# Designing a minibinder for a Gcp-like domain-containing protein

The target is a Gcp-like domain-containing protein from Alphaproteobacteria.

Target sequence: MKILGLYTHLNNVHIYMSDGQQVFYEEQLIFEERALSIQLPILLKKITQDSKFSCIALQNGPGAFTSLRVTLAFVQGLCTGWGIPIYACSHFDLLKNAYTIQNGTIAVQNKAALLPAVSVKDGFLGEPIQLPAQETDVSLIRPNESDTVNLGKILYDMAIQNKSDWIKAIQLAPNYCFLPAYKKAP

Starting binder: KLSKEGQKFIKDLKEEAKDAIKAMKEFAEEYFENKKQAKGFRRAGDLLKKAVKKFEKALEKEDDDDDN

The two are predicted to dock like this:
Amino acid sequence: MKILGLYTHLNNVHIYMSDGQQVFYEEQLIFEERALSIQLPILLKKITQDSKFSCIALQNGPGAFTSLRVTLAFVQGLCTGWGIPIYACSHFDLLKNAYTIQNGTIAVQNKAALLPAVSVKDGFLGEPIQLPAQETDVSLIRPNESDTVNLGKILYDMAIQNKSDWIKAIQLAPNYCFLPAYKKAP
Amino acid sequence: KLSKEGQKFIKDLKEEAKDAIKAMKEFAEEYFENKKQAKGFRRAGDLLKKAVKKFEKALEKEDDDDDN
């Protein structure tokens, strides 16, 4: 049973592909700005050309709107074309599990003035809130900590552990938690 | 009604979506031997276009106050 864990956030791409016995691909990459729609298809064509998957695992938000939308659309297209399910978890659940956060605050960069965030208390996520992007007194877990954790592997592990939560590709949708504040003042 | 930053955000989002749809079409035509499988990419592209429009409308609607 081959599963692709695909993490994208901003320009960071983490990939982990395994069938539980061997790892076929494992990589952490940083794409050029605004190059996700170009570089992601090239990469996936290279790593998936000779194989079929049982599932693709990803996070469905919150995150930066453009990178999130592009990734979800591409994964939805692949899974619809292959006729395979998707494992989707929140970005907050992914980061909590990846870093084993018991207590603290997780905030996700979305390139807006207010960031979606959650508190973690005794390993449980609270309700999403918004924090100013310049909040310096909050312990933050940033999803682009390079070279320490492959978030694609964490997605792979979570998909394996939660097979009953796999969804049809058509059900995939982004979770922004909050809309960005781009309206003009009255 | 959107700020200049909001207008730029929507413009960039539309351009990225257009590039992604083009890339998805090219990928599907080259990668899948079966037109039924390639059809999934067209559907995903249509959903992406609709999602961008829906998001643009949501940004233009009135919402809560903002502090600070």

Every structure and outcome here comes from computation, and none from a binding measurement.

Round 1. F55N is predicted to be neutral. In the binder's second helix, Phe55 lies against the target's Phe65, Leu179 and Pro180. Asparagine keeps only Phe65 of these but adds a hydrogen bond to target Arg69, which may offset the lost hydrophobic contact. The starting binder remains the parent sequence.

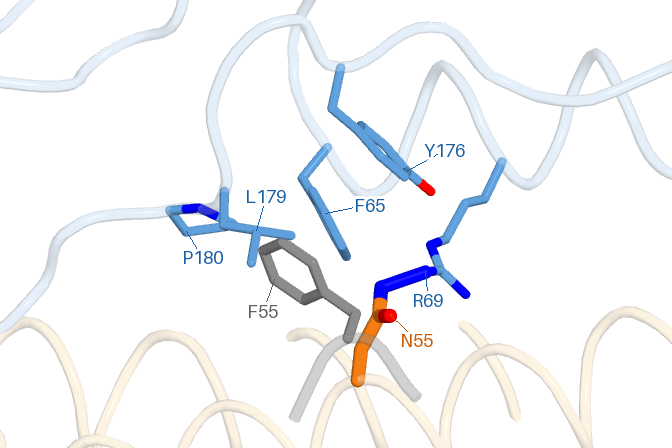
F55N, with the old side chain in gray, the new one in orange, and target residues including Phe65, Arg69, Leu179 and Pro180 in blue. Each close-up shows one of several predicted models, with close polar atoms joined by dashes; the description keeps to bonds found in a majority of the models.

Round 2. D66A leaves predicted affinity about the same and is not kept. Position 66 is near the binder's C-terminus, where neither aspartate nor alanine makes lasting contact with the target.

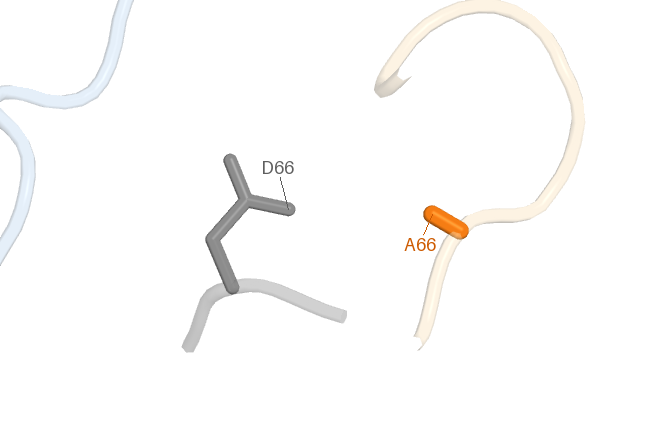
D66A, with the old binder superposed on the new pose and no target residue near enough to draw.

Round 3. F9V+A20N+F32V is predicted to be harmful. In the parent sequence, Phe9 and Ala20 of the first helix meet the target's Phe65, Tyr182 and Val70, while Phe32 in the loop meets its Trp82. The variant cannot be placed reliably on the target. Removing aromatic rings and putting a polar group beside a valine could each contribute, and all three mutations are dropped.

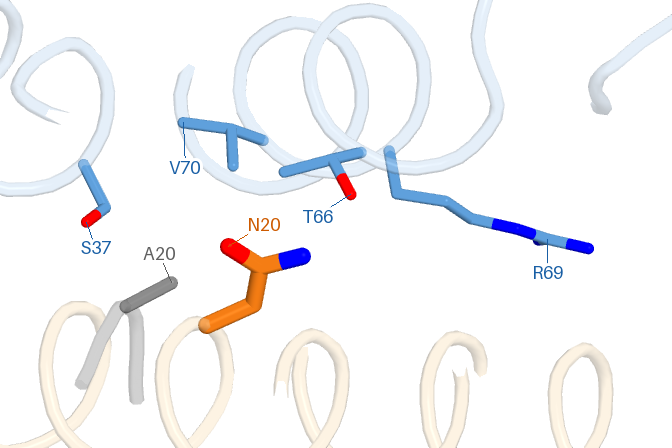
A20N, near target Ser37, Thr66, Arg69 and Val70.

Round 4. With F55G, predicted affinity decreases, and no trustworthy bound structure emerges. Asparagine was tolerated here, but glycine offers neither the ring's contact with target Phe65 nor a side-chain hydrogen bond, and it may also loosen the helix. The parent sequence stays.

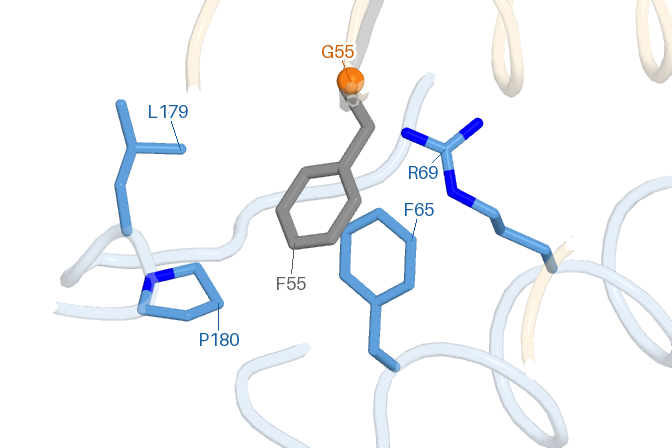
F55G, near target Phe65, Arg69, Leu179 and Pro180.

Round 5. F27I is predicted to be harmless, though it brings no gain and is set aside. Phe27, in the first helix, touches the target's Pro41, Lys45 and Leu78. Isoleucine exchanges Leu78 for Ile42, and binder Ala20 and Met24 find new partners in target Ser37 and Pro41. This arrangement seems able to adjust to a smaller hydrophobic side chain.

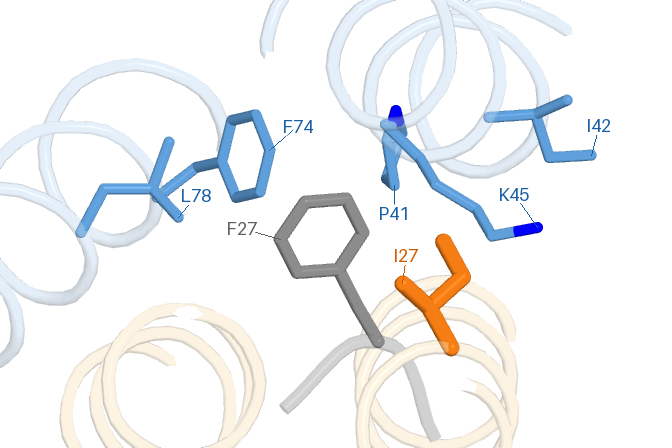
F27I, among target Pro41, Ile42, Lys45, Phe74 and Leu78.

Round 6. A20Y+Y31E+F41W is predicted to be beneficial and becomes the parent sequence. The binder shifts on the target. Where Ala20 reached only target Val70, Tyr20 also covers Ser37, Leu40, Pro41 and Phe74, and hydrogen bonds to Thr71. Glu31 gives up tyrosine's contacts with target Thr48 and Trp82, forming a salt bridge to Lys45 and a hydrogen bond to Gln49. In the second helix, Trp41 retains phenylalanine's partners Phe74 and Leu78, loses Gly77, and extends to Leu44, Lys45 and Trp82. The larger rings plausibly fill this hydrophobic surface better, but no single mutation can take the credit.

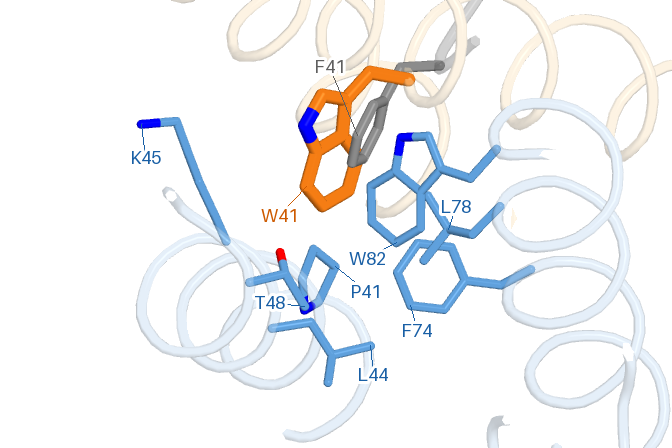
F41W, with the old binder superposed on the new pose, among target Leu44, Lys45, Phe74, Leu78 and Trp82.

Round 7. Y20A+K36R+A58F produces no clear change in predicted affinity. Returning to alanine at binder position 20 leaves only the contact with target Ser37. Arg36 leans on target Trp82, which lysine only brushed, and Phe58 reaches target Leu179 from a position that had no stable partner. Gains and losses may cancel, and the set is not adopted.

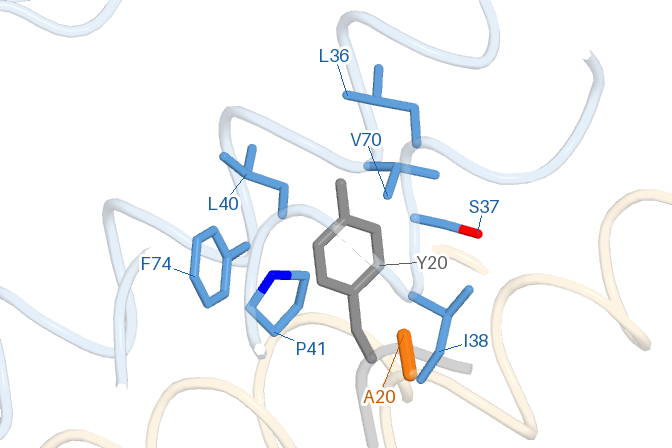
Y20A, near target Ser37, Leu40, Pro41, Val70 and Phe74.

Round 8. A58F alone is predicted to be helpful and is carried forward. Unlike alanine, the ring grazes the target's Phe65, Leu179 and Tyr182, and nearby binder Phe55 gains target Thr66. These light contacts explain the improvement only in part. The result also suggests that Y20A and K36R together carried a cost in round 7.

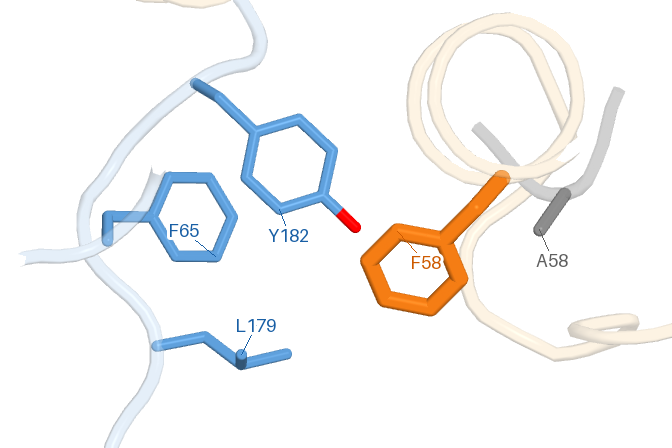
A58F, beside target Phe65, Leu179 and Tyr182.

Round 9. A23L increases predicted affinity and joins the parent sequence. Alanine at this first-helix position touches target Pro41, and leucine reaches Ile38 as well. Binder Leu48 also picks up target Ala73 and Phe74. The added hydrophobic contact appears to outweigh the losses, which include the hydrogen bond from binder Tyr20 to target Thr71.

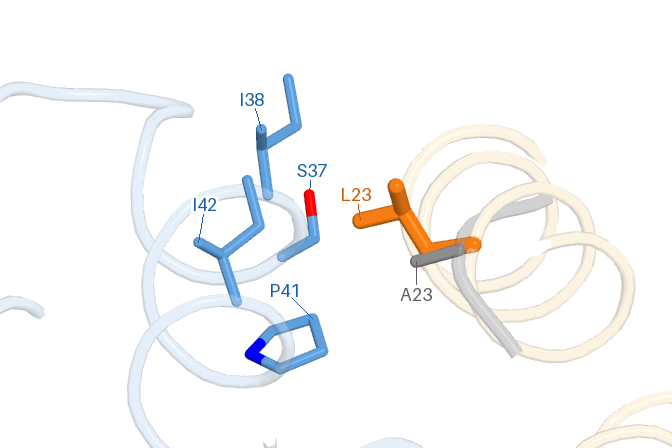
A23L, beside target Ser37, Ile38, Pro41 and Ile42.

Round 10. F55H is predicted to be strongly deleterious and is discarded. Binder Phe55 now rests against the target's Phe65, Thr66 and Arg69, and histidine retains only Arg69. Polarity alone is an incomplete explanation, since asparagine was tolerated in the starting binder. However, asparagine held on to Phe65 and hydrogen bonded to Arg69, while histidine does neither in this altered setting.

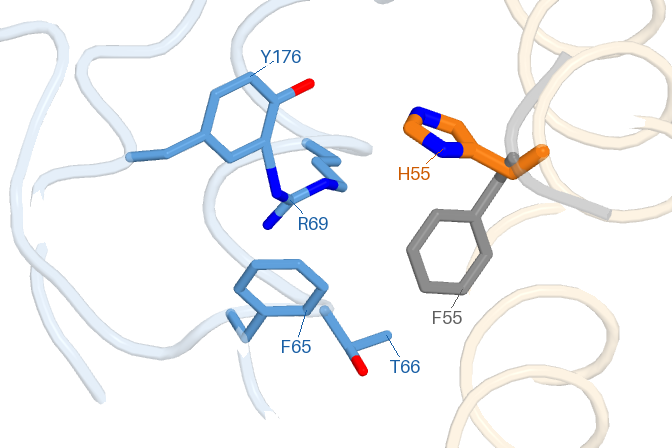
F55H, near target Phe65, Thr66, Arg69 and Tyr176.

Round 11. F27I, applied to the current parent sequence, lowers predicted affinity sharply. Isoleucine keeps the target's Pro41 and Lys45 but loses Ile42. Farther away, binder Leu13 lets go of target Arg69 and Val70. The same mutation was neutral in round 5, so the shifted binder may depend more on the ring to stay seated. Phe27 is retained.

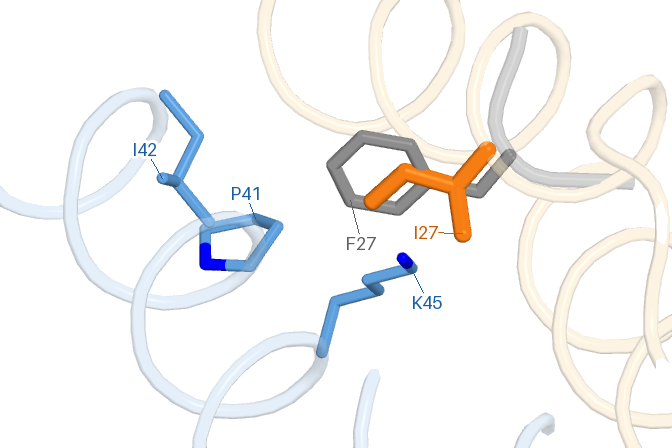
F27I, beside target Pro41, Ile42 and Lys45.

Round 12. For L2F+E15R+M24V, predicted affinity increases, giving a new parent sequence. All three lie in the first helix, and their own contacts do not explain the gain. Phe2 loses leucine's contact with target Tyr182. Arg15 lies against target Arg34, replacing a salt bridge with like charges. Val24 keeps target Phe74 but lacks methionine's reach to Pro41. The benefit may be indirect, since binder Tyr20 recovers its hydrogen bond to target Thr71 and binder Glu5 returns to Tyr182.

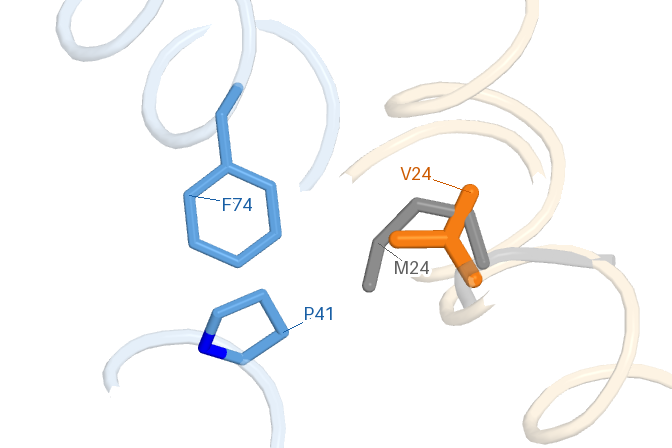
M24V, near target Pro41 and Phe74.

Round 13. E16D+K36R+W41F is predicted to be very harmful and is rejected. Binder Glu16 spans the target's Ser37, Ser67 and Val70 and hydrogen bonds to Ser67, whereas the shorter aspartate reaches only Ser37. Phe41 loses tryptophan's contacts with target Leu44 and Trp82. Arg36 adds hydrogen bonds to the target backbone at Ser51 and Trp82, apparently without compensating. The shortened side chains are likely causes, though neither is tested alone.

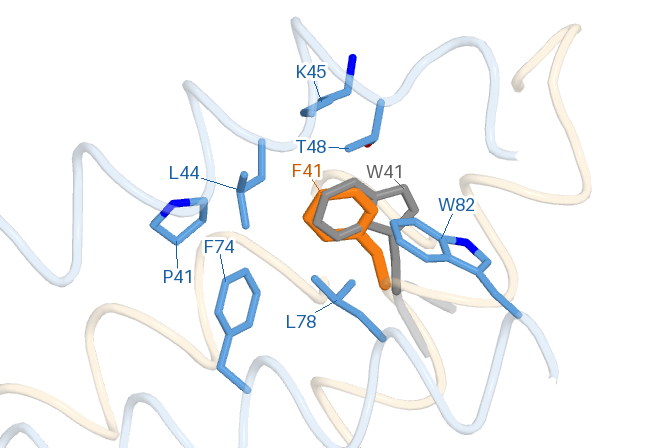
W41F, among target Leu44, Lys45, Phe74, Leu78 and Trp82.

Round 14. F2L+Y20A+G40A brings a large decrease in predicted affinity, so the parent sequence stands. Leu2 regains target Tyr182, and Ala40 in the second helix settles against target Gly81 and Trp82, which glycine only skimmed. Ala20 loses the tyrosine's contacts with target Pro41, Val70 and Phe74 and its hydrogen bond to Thr71. That loss is a plausible cause, perhaps masked by A58F in round 7, but crowding from the new methyl group at position 40 could also matter.

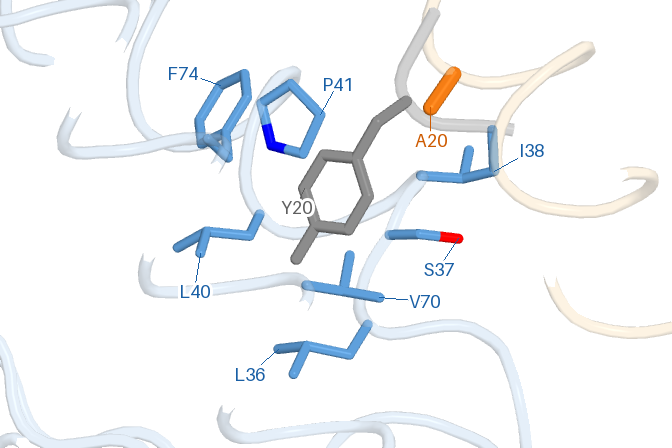
Y20A, near target Ser37, Pro41, Val70 and Phe74.

Round 15. E62A is predicted to be neutral and is not taken up. Late in the second helix, Glu62 touches the target's Tyr182 and holds Lys183 through a salt bridge and a backbone hydrogen bond. Alanine keeps only Tyr182. The polar contacts seem to add little, perhaps because water competes for them at the edge of the interface.

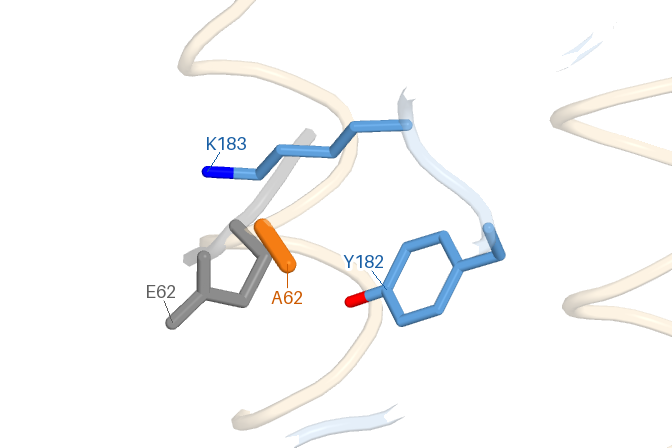
E62A, beside target Tyr182 and Lys183.

Round 16. E31T is predicted to be highly deleterious, and Glu31 stays. The glutamate forms a salt bridge with target Lys45, while the threonine variant has no dependable bound arrangement. Charge may not be the whole story, because tyrosine served here in the starting binder. Both tyrosine and glutamate can reach Lys45, whereas threonine is short and less favorable in a helix.

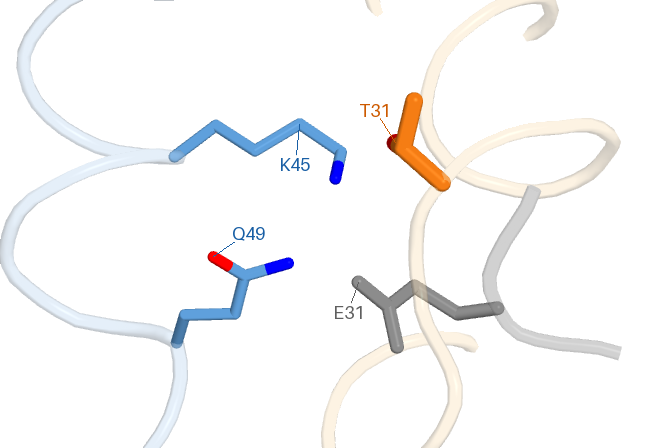
E31T, with the variant superposed on the earlier design's pose, near target Lys45 and Gln49.

The best design overall comes from round 12 and carries L2F+E15R+A20Y+A23L+M24V+Y31E+F41W+A58F. It is predicted to bind far better than the starting binder, with a confidently modelled interface.

Final binder: KFSKEGQKFIKDLKREAKDYIKLVKEFAEEEFENKKQAKGWRRAGDLLKKAVKKFEKFLEKEDDDDDN

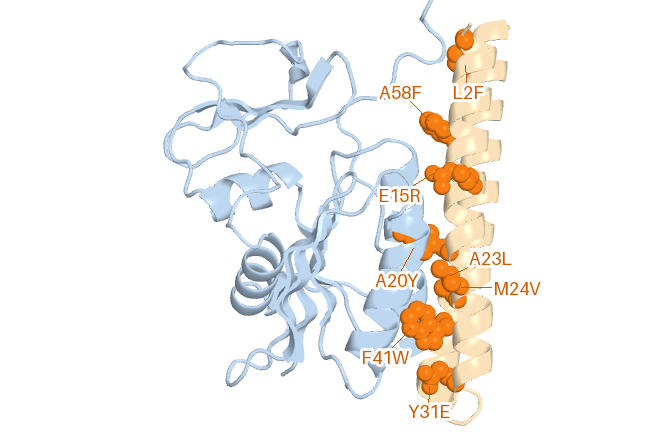
The final complex, with the target in pale blue, the binder in pale orange, and side chains that differ from the start as orange spheres.

For this target, the predictions favor broad hydrophobic coverage of the surface around its Ile38, Pro41, Val70, Phe74, Leu78 and Trp82. On the binder, that means leucine at 23, phenylalanine at 27, and probably tyrosine at 20 and tryptophan at 41, although those two were only changed alongside other positions. The target patch around Phe65, Leu179 and Tyr182 suits the binder's phenylalanines at 9, 55 and 58. Among polar side chains, the predictions favor glutamate at 31 to reach target Lys45 and, less certainly, at 16 to reach Ser67. Binder positions 62 and 66 tolerate alanine.

The changes to avoid are glycine or histidine at 55, threonine at 31, isoleucine at 27 once the binder has shifted, and combinations that shrink the main aromatic contacts. A mutation that looks harmless in one parent sequence needs checking again in the next.